# Minibinder substitutions against bacterial phosphoglycolate phosphatase

The target is a bacterial phosphoglycolate phosphatase.

Target sequence: MTNTPTTLVFDLDGTLIHSAPDLAAALNKVLTEANREPVTLDQVTQMIGDGVGKLVERGFAATGGGPDNLEEQLDRFHRHYSNATADLTELYPDVLETLQKLADAGYNMALCTNKPAQATTAVLKAFGLAKYFEAVAGGDTFPVRKPSPGHLLGLLRQMNVDPEHAVMIGDSPNDVQVALNAAVPVIAVSYGYRRVPAEAMGADILIDHFHQIPGALLQLGRPPA

Starting binder: SPNMTLEQLARWFAELMMDMSRTRRRFMAYVDAGDLAGARRLADEQLPPFLDQPLSPDDLRRIADLFFEALMEGYRARRAAGDTDGQ

Predicted structure:
Amino acid sequence: MTNTPTTLVFDLDGTLIHSAPDLAAALNKVLTEANREPVTLDQVTQMIGDGVGKLVERGFAATGGGPDNLEEQLDRFHRHYSNATADLTELYPDVLETLQKLADAGYNMALCTNKPAQATTAVLKAFGLAKYFEAVAGGDTFPVRKPSPGHLLGLLRQMNVDPEHAVMIGDSPNDVQVALNAAVPVIAVSYGYRRVPAEAMGADILIDHFHQIPGALLQLGRPPA
Amino acid sequence: SPNMTLEQLARWFAELMMDMSRTRRRFMAYVDAGDLAGARRLADEQLPPFLDQPLSPDDLRRIADLFFEALMEGYRARRAAGDTDGQ
């Protein structure tokens, strides 16, 4: 029987890459230019996941209250981050090897992230990840973003992929919720930027290491093509 | 993705909901049965997760009406094409 390949949709920050150090460096440049105290890396890991707008808002909230002009501070953040998207960022263990195994097994792969598309493209290039992803939806690709199902469903529609043949893989409540809202199964990793206990996210499967994804897919009944 | 009007957004959300095969089959079944109230309740349940930002009460009512209208257009198009999607 012909087997329709499963499409795997990944989050980026906290799932494939540990990006908090570069995000913290860029945010702290913005805060310092605004005469604010810097935030710690631990604080930044609690601010990531809801897009750059929320990251900057949360940075200002933590250091004396919201900025007078959020759009201006977002522009400054984008300039600082674009100069340093991959200075301190690292892949999580086994990411490259596992992505290669999944590609070799015949899975189609795509990326759904609240990170802006331009910054996403820069990171994928810097780490040699671009070849694994047939499509990318950044935080500004559609009128809505995670946890709105429009972010995931819009990406799948562009790929001509039925949501029944997709699996979401992410690290935060946004990833679980976008999948639930789109009626797509979800694998959560426990090592990312989730801000809640791992079990409280409500994923179909919870794993502790990226290399466990092939086994989790078998458990979901999504074997190789 | 540039600025969409509420009508453009509602139509896009309706197309996306109709890509969700189980949800689509339930919507189609309500309309086939003449249970438009049931079809509307399903649409009203599905819409809020799509919304990325809060809307005024007037805009929320308008997008909900536009969303249901777009779903009904999708229903009619599928039945006109002879689509027997899902049992």
């Amino acid at each position: 029987m012909t087997n329709t390949p499963t499409t795997l949709v990944f989050d980026l920050d906290g799932t494939l890459i540990h990006s908090a150090p570069d995000l913290a460096a860029a945010l702290n440049k913005v805060l310092t230019e605004a005469n604010r105290e810097p935030v710690t890396l631990d604080q930044v890991t609690q601010m990531i996941g809801d897009g750059v707008g929320k990251l900057v808002e949360r940075g200002f909230a933590a250091t004396g209250g919201g900025p007078d002009n959020l759009e201006e501070q977002l522009d400054r953040f984008h300039r600082h981050y674009s100069n340093a998207t991959a200075d301190l960022t690292e892949l999580y263990p086994d990411v490259l090897e596992t992505l290669q195994k999944l590609a070799d097994a015949g899975y189609n792969m795509a990326l759904c992230t609240n990170k802006p598309a331009q910054a996403t493209t820069a990171v994928l290039k810097a780490f040699g990840l671009a070849k694994y992803f047939e499509a990318v939806a950044g935080g500004d690709t559609f009128p809505v973003r995670k946890p709105s199902p429009g972010h995931l469903l819009g990406l799948l529609r562009q790929m001509n992929v039925d949501p029944e043949h997709a699996v979401m893989i992410g690290d935060s409540p946004n990833d679980v919720q976008v999948a639930l809202n789109a009626a797509v199964p979800v694998i959560a990793v426990s090592y990312g930027y989730r801000r809640v206990p791992a079990e409280a996210m409500g994923a179909d499967i919870l794993i502790d290491h990226f290399h466990q994804i092939p086994g989790a897919l078998l458990q979901l009944g999504r074997p190789p093509a | 993705s540039p600025n969409m009007t509420l009508e453009q957004l509602a139509r896009w959300f309706a197309e996306l909901m109709m890509d969700m095969s189980r949800t689509r089959r339930r919507f189609m079944a309500y309309v086939d049965a003449g249970d438009l109230a049931g079809a509307r309740r399903l649409a009203d349940e599905q819409l809020p997760p799509f919304l990325d930002q809060p809307l005024s009460p007037d805009d929320l009512r308008r997008i909900a009406d536009l969303f249901f209208e777009a779903l009904m257009e999708g229903y009619r198009a599928r039945r006109a094409a002879g689509d027997t999607d899902g049992q």

Every structure and outcome here reflects how a prediction model sees the interface, and none is a laboratory measurement.

Design 1. The substitution p.Ser21Ala ranks level with the starting binder, which remains the current lead. Binder Ser21, in helix 2, hydrogen bonds to target Glu164, whereas alanine has no hydroxyl and only grazes it. That bond appears dispensable, perhaps because water satisfies the carboxylate about as well.

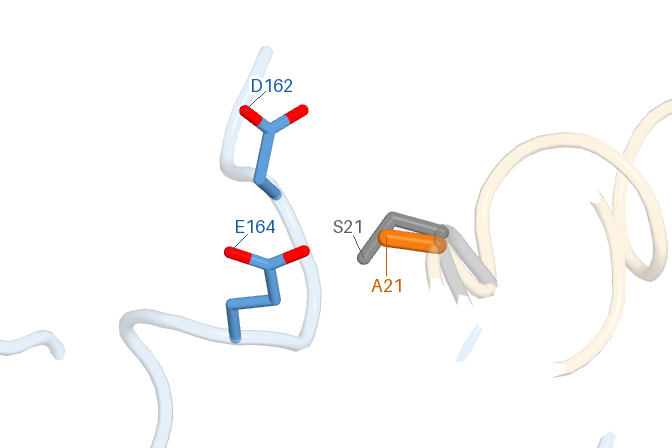
Binder p.Ser21Ala beside target Asp162 and Glu164, with the old side chain gray, the new one orange and target residues blue. Only one of the repeated predictions is pictured each time, with dashes for its possible hydrogen bonds; only those that persist from model to model count as bonds in the text.

Design 2. With p.Leu16Ile + p.Phe50Ser, the modelled interaction gets much weaker. In the current lead, Leu16 of helix 1 rests against target Gly150, Leu153 and Arg157, while Phe50 of helix 3 covers target Pro149, Gly150 and Leu153 and makes a backbone hydrogen bond to target Ser148. The variant cannot be placed reliably. Losing the ring and reshaping the leucine probably spoils their shared hydrophobic patch, though the two effects cannot be separated.

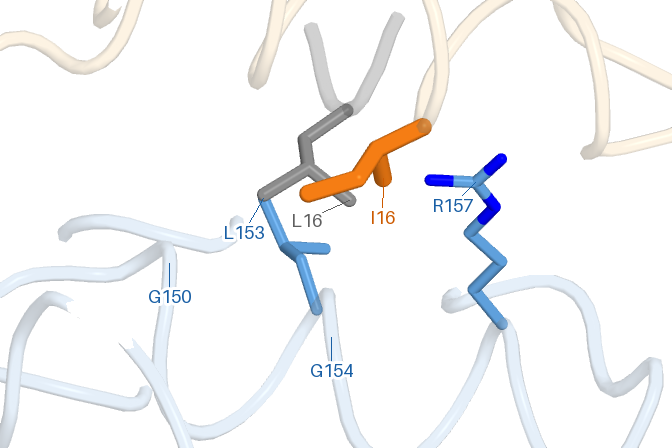
Binder p.Leu16Ile with target Gly150, Leu153, Gly154 and Arg157.

Design 3. The prediction is essentially unchanged by p.Ser1Gln, so the current lead stays. Ser1, at the binder's amino terminus, lies against target Pro143, and glutamine keeps only a glancing contact. A chain end is often mobile, which may be why the difference matters so little.

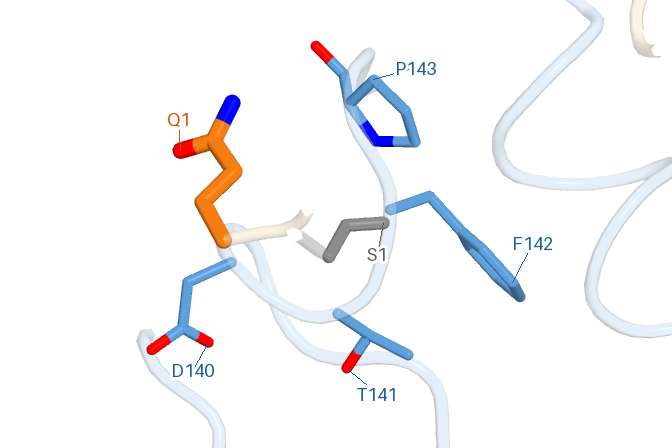
Binder p.Ser1Gln near target Asp140, Thr141, Phe142 and Pro143.

Design 4. The pair p.Leu9Tyr + p.Glu15Gln comes out far behind in the prediction. Both sit in binder helix 1, where Leu9 meets target Pro143 and Glu15 just brushes target Arg157. Afterwards, no dependable binding arrangement emerges. Tyrosine may be too bulky for the leucine's space, and glutamine gives up a charge complementary to the arginine; either could contribute.

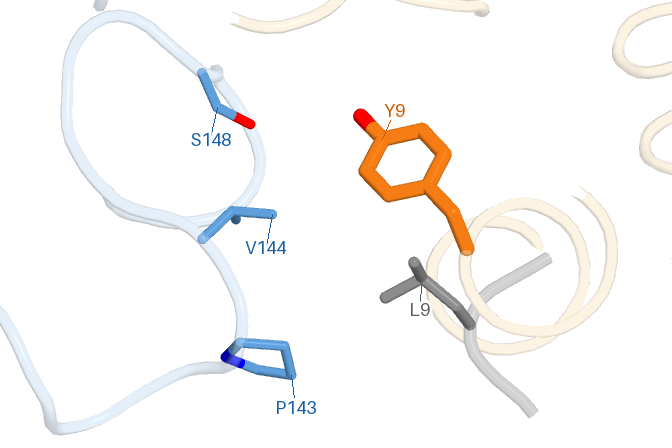
Binder p.Leu9Tyr with target Pro143, Val144 and Ser148.

Design 5. Combining p.Leu16Ile + p.Phe50Met ranks much lower than the current lead. The binder's contacts around target Gly150 and Leu153 again give way to an uncertain placement, so a flexible hydrophobic residue at binder position 50 is not enough alongside Ile16. Isoleucine branches close to the backbone and may fit this helix poorly, but it is not tested alone.

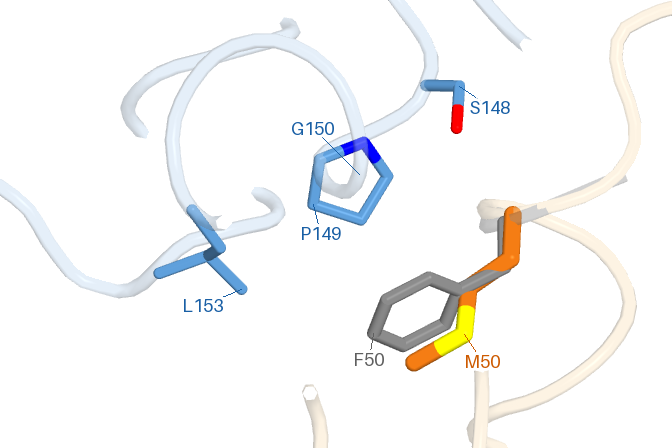
Binder p.Phe50Met with target Ser148, Pro149, Gly150 and Leu153.

Design 6. With p.Pro48Glu + p.Pro49Lys, the modelled interaction gets stronger, and this becomes the current lead. In binder helix 3, position 48 makes no lasting contact before or after, and Lys49 lies against target Pro149 and Asn181 just as the proline does. Elsewhere, binder Leu16 gains a contact with target Gly154. Proline restricts the backbone and lacks an amide hydrogen, so replacing two in a row may let the helix settle better. Neither substitution can be credited alone.

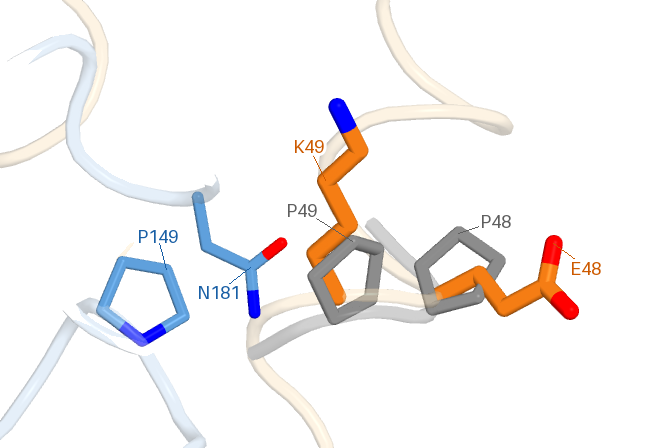
Binder p.Pro48Glu + p.Pro49Lys with target Pro149 and Asn181.

Design 7. Introducing p.Asp52Leu puts the binder far behind the current lead in the prediction. Binder Asp52, in a loop, touches target Val144 and hydrogen bonds to the backbone of target Arg145. With leucine, the model finds no trustworthy pose. Leucine could in principle suit the valine but cannot accept the hydrogen bond, suggesting that the aspartate's polar end is what matters.

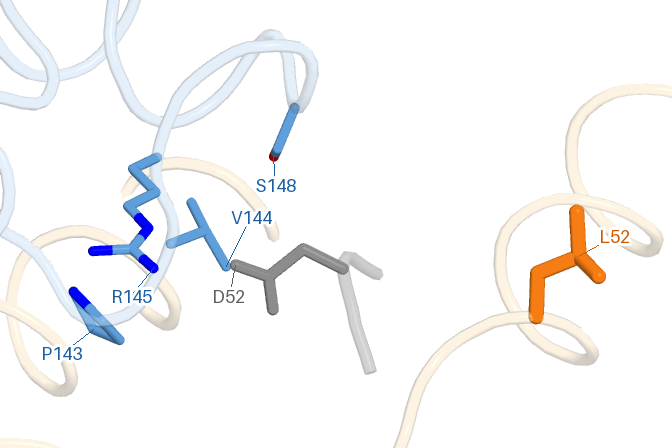
Binder p.Asp52Leu, overlaid on the earlier design's pose, with target Pro143, Val144, Arg145 and Ser148.

Design 8. The charge reversals p.Lys49Glu + p.Asp52Arg rank much lower. Binder Lys49 normally meets target Pro149 and Asn181, and binder Asp52 bonds to the target Arg145 backbone, but the variant's docking is unresolved. An arginine side chain cannot accept that bond and brings positive charge near the target's own arginine. This reading agrees with design 7, although binder Glu49 may add its own penalty.

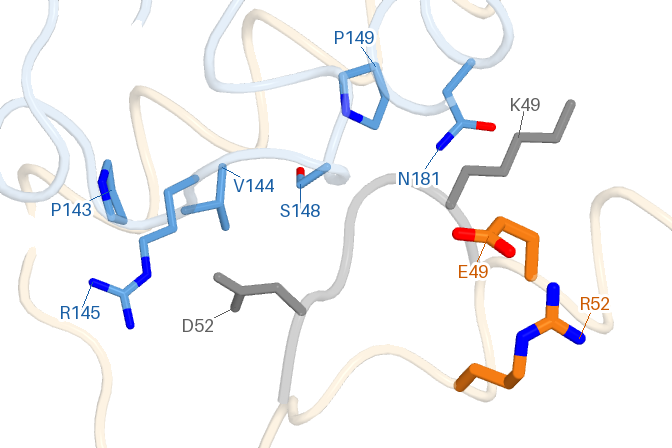
Binder p.Lys49Glu + p.Asp52Arg, overlaid on the earlier design's pose, with target Val144, Arg145, Pro149 and Asn181.

Design 9. On its own, p.Phe50Trp makes the modelled interaction much weaker. The binder's phenyl ring fits over target Pro149, Gly150 and Leu153, whereas the tryptophan variant has no convincing position on the target. Being aromatic is apparently insufficient. The larger indole probably crowds a surface that suits phenylalanine's shape.

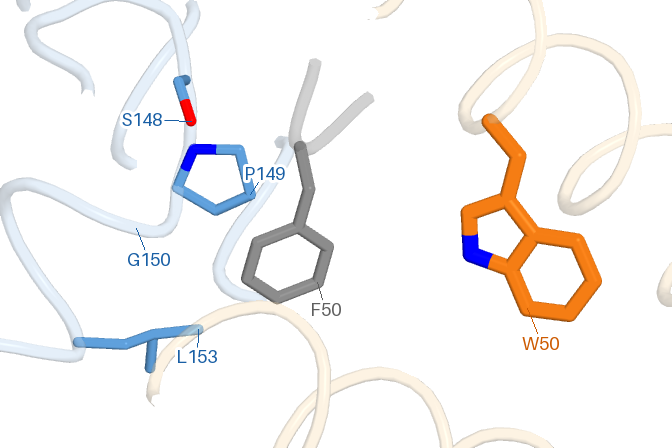
Binder p.Phe50Trp, overlaid on the earlier design's pose, with target Ser148, Pro149, Gly150 and Leu153.

Design 10. The pair p.Pro2Arg + p.Thr84Asp comes out about even in the prediction and is not kept. Binder Pro2 leans on target Phe142 and Pro143, which arginine hardly reaches. Binder position 84, in a loop near the other terminus, has no consistent partner either way. As in design 3, contacts from the very start of the chain seem expendable.

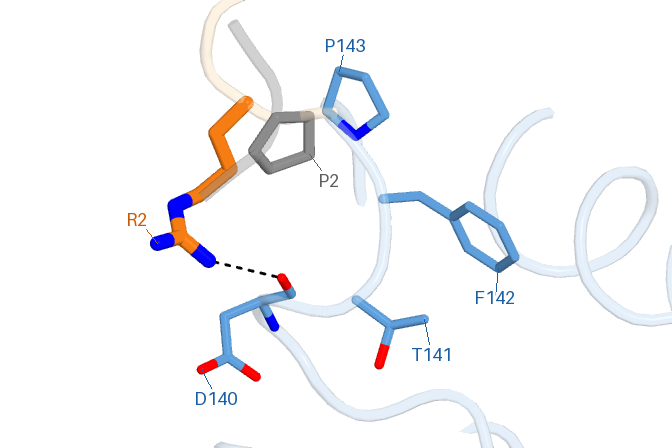
Binder p.Pro2Arg near target Asp140, Thr141, Phe142 and Pro143.

Design 11. With p.Trp12Met + p.Ser21Arg, the design ranks far lower. Trp12 in binder helix 1 spans target Phe142, Pro143, Val144 and Gly150, of which methionine retains only Pro143. Binder Arg21 replaces the serine's hydrogen bond to target Glu164 with a salt bridge, while binder Asp52 loses its bond to the target Arg145 backbone. The likeliest reading is that the new charge pair cannot make up for losing the broad indole surface.

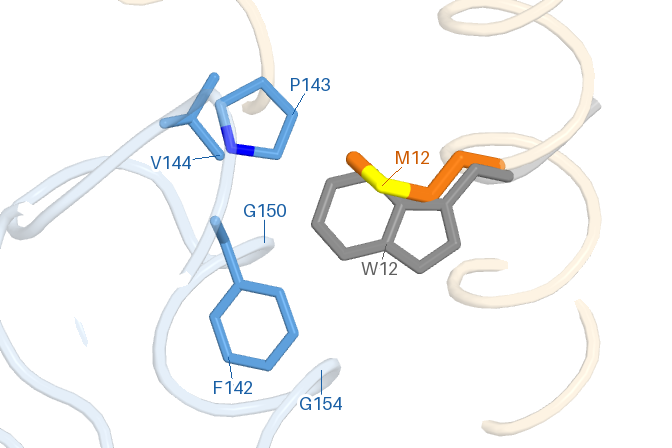
Binder p.Trp12Met with target Phe142, Pro143, Val144, Gly150 and Gly154.

Design 12. The substitutions p.Met20Gln + p.Ser21Asp come out behind in the prediction. Met20, in the loop after binder helix 1, nestles against target Leu153 and Ala182. Glutamine keeps the leucine contact and hydrogen bonds to the alanine's backbone. Binder Asp21, however, puts a negative charge beside target Glu164, where serine offers a hydrogen bond. Repulsion is a plausible cause, possibly compounded by the more polar residue at binder position 20.

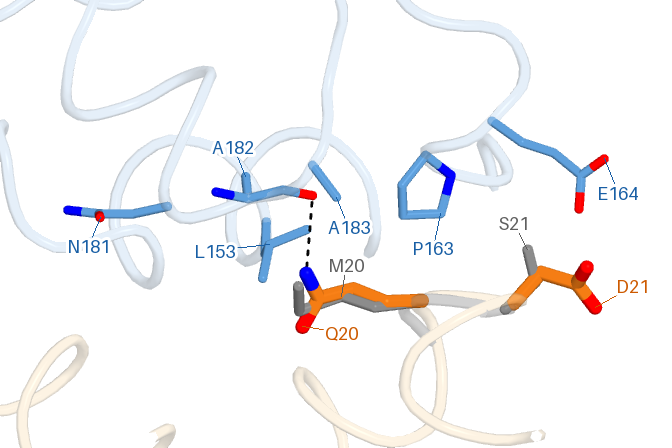
Binder p.Met20Gln + p.Ser21Asp with target Leu153, Pro163, Glu164 and Ala182.

Design 13. Introducing p.Pro57Asp puts the binder ahead in the prediction, making it the current lead. Neither proline nor aspartate at this position in binder helix 4 steadily engages the target, so the contacts do not explain the gain. Aspartate is often favorable near the start of a helix, and an effect on the binder's own fold is one possibility.

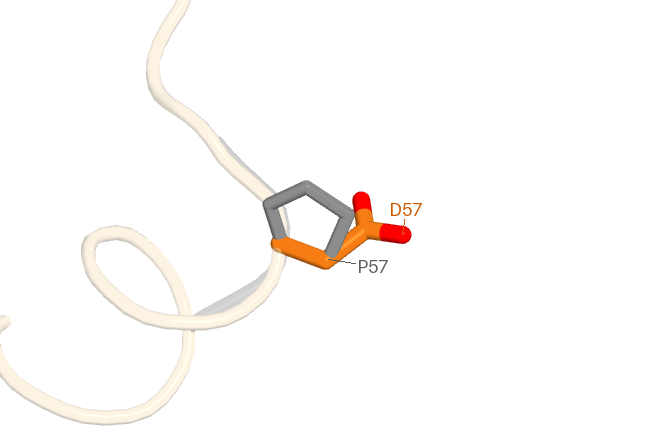
Binder p.Pro57Asp, with no target residue near enough to draw.

Design 14. With p.Trp12Leu + p.Glu15Val, the modelled interaction gets much weaker. Binder Leu12 reaches only target Pro143, giving up the tryptophan's contacts with target Phe142, Val144 and Gly150. In the current lead, Glu15 forms a salt bridge with target Arg157; valine still touches that arginine but cannot pair with its charge. The salt bridge from binder Arg25 to target Glu164 also disappears. The shrunken footprint echoes design 11, though the lost charge pairs may share responsibility.

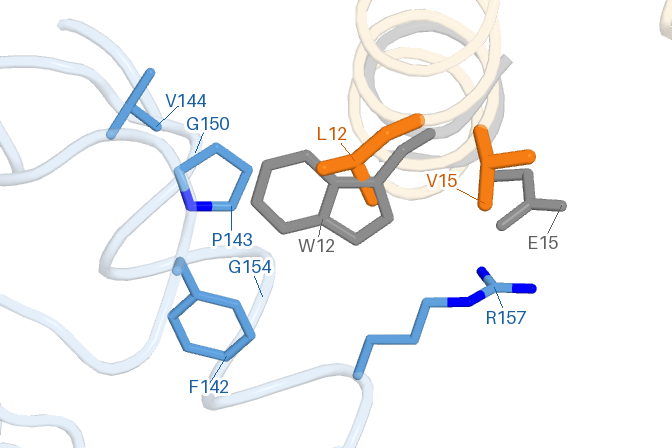
Binder p.Trp12Leu + p.Glu15Val with target Phe142, Pro143, Val144, Gly150 and Arg157.

Design 15. The substitution p.Gln87Val ranks about the same and is not carried forward. This is the binder's last residue, and neither side chain holds a contact with the target, which probably explains the indifference to polarity.

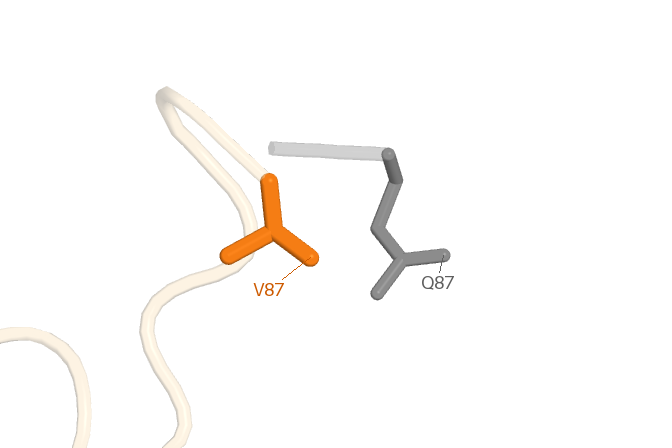
Binder p.Gln87Val, with the old binder overlaid on the new pose and no target residue near enough to draw.

Design 16. With p.Met28Ile, the modelled interaction holds steady, and the current lead is retained. This position in binder helix 2 has no regular target partner in either form. The binder seems to tolerate exchanging one hydrophobic side chain for another here.

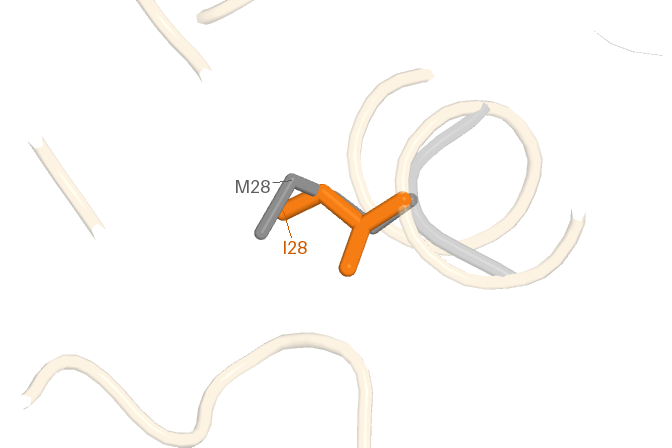
Binder p.Met28Ile, with no target residue within drawing range.

Design 17. Combining p.Met20Asn + p.Phe50Met ranks far lower. Binder Asn20 leaves target Leu153 and Ala182 for target Pro163. Binder Met50 keeps the backbone hydrogen bond to target Ser148 and the contact with target Pro149, but loses target Gly150 and Leu153. Binder Leu16 also parts from target Gly154. New contacts form, with binder Asp19 resting against target Arg157 and binder Ser21 hydrogen bonding to target Asp162, yet they do not compensate. Both substitutions withdraw from target Leu153, suggesting that covering it matters more than these additions.

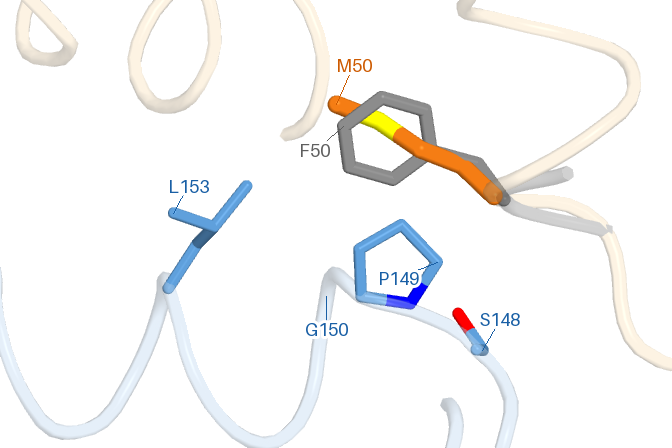
Binder p.Phe50Met beside target Ser148, Pro149, Gly150 and Leu153.

The best design overall is design 13, carrying p.Pro48Glu + p.Pro49Lys + p.Pro57Asp. It ranks far higher than the starting binder, and its interface is predicted with confidence.

Final binder: SPNMTLEQLARWFAELMMDMSRTRRRFMAYVDAGDLAGARRLADEQLEKFLDQPLSDDDLRRIADLFFEALMEGYRARRAAGDTDGQ

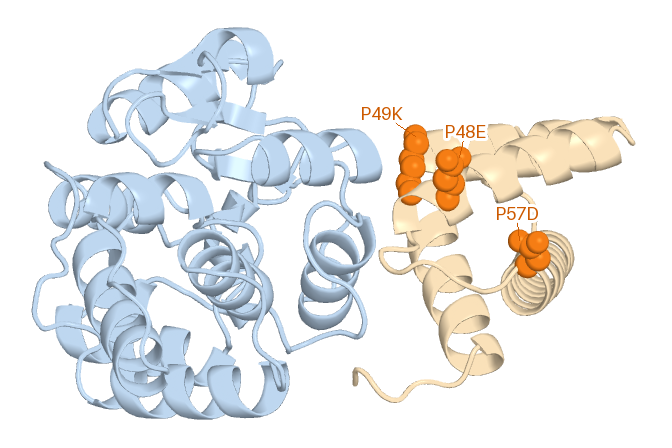
The whole final complex, with the target pale blue, the binder pale orange and the side chains that differ from the start as orange spheres.

The predictions favor a closely fitted hydrophobic surface over the target's Phe142–Val144 loop and the helix bearing Pro149, Gly150 and Leu153. On the binder, that means a broad tryptophan at 12, leucine at 16, methionine at 20 and phenylalanine at 50, supported by Met4, Leu9 and Phe13. The evidence is most direct for Phe50, where tryptophan alone is very costly. Binder positions 9, 12, 16 and 20 are changed only in pairs, and 4 and 13 are untested.

Around this core, the predictions favor an aspartate at binder position 52 to accept a hydrogen bond from the target Arg145 backbone. The best model also pairs binder Glu15 and Asp19 with target Arg157, and binder Arg25 with target Glu164. Binder position 21 accepts a small serine or alanine, while an acid there, facing target Glu164, looks best avoided.

Both predicted gains come from replacing binder prolines in helices 3 and 4 with charged residues that make no new target contacts themselves, whereas substitutions near the termini change little. The predictions therefore favor refining the supporting helices while avoiding smaller, bulkier or more polar side chains in the hydrophobic core of the interface.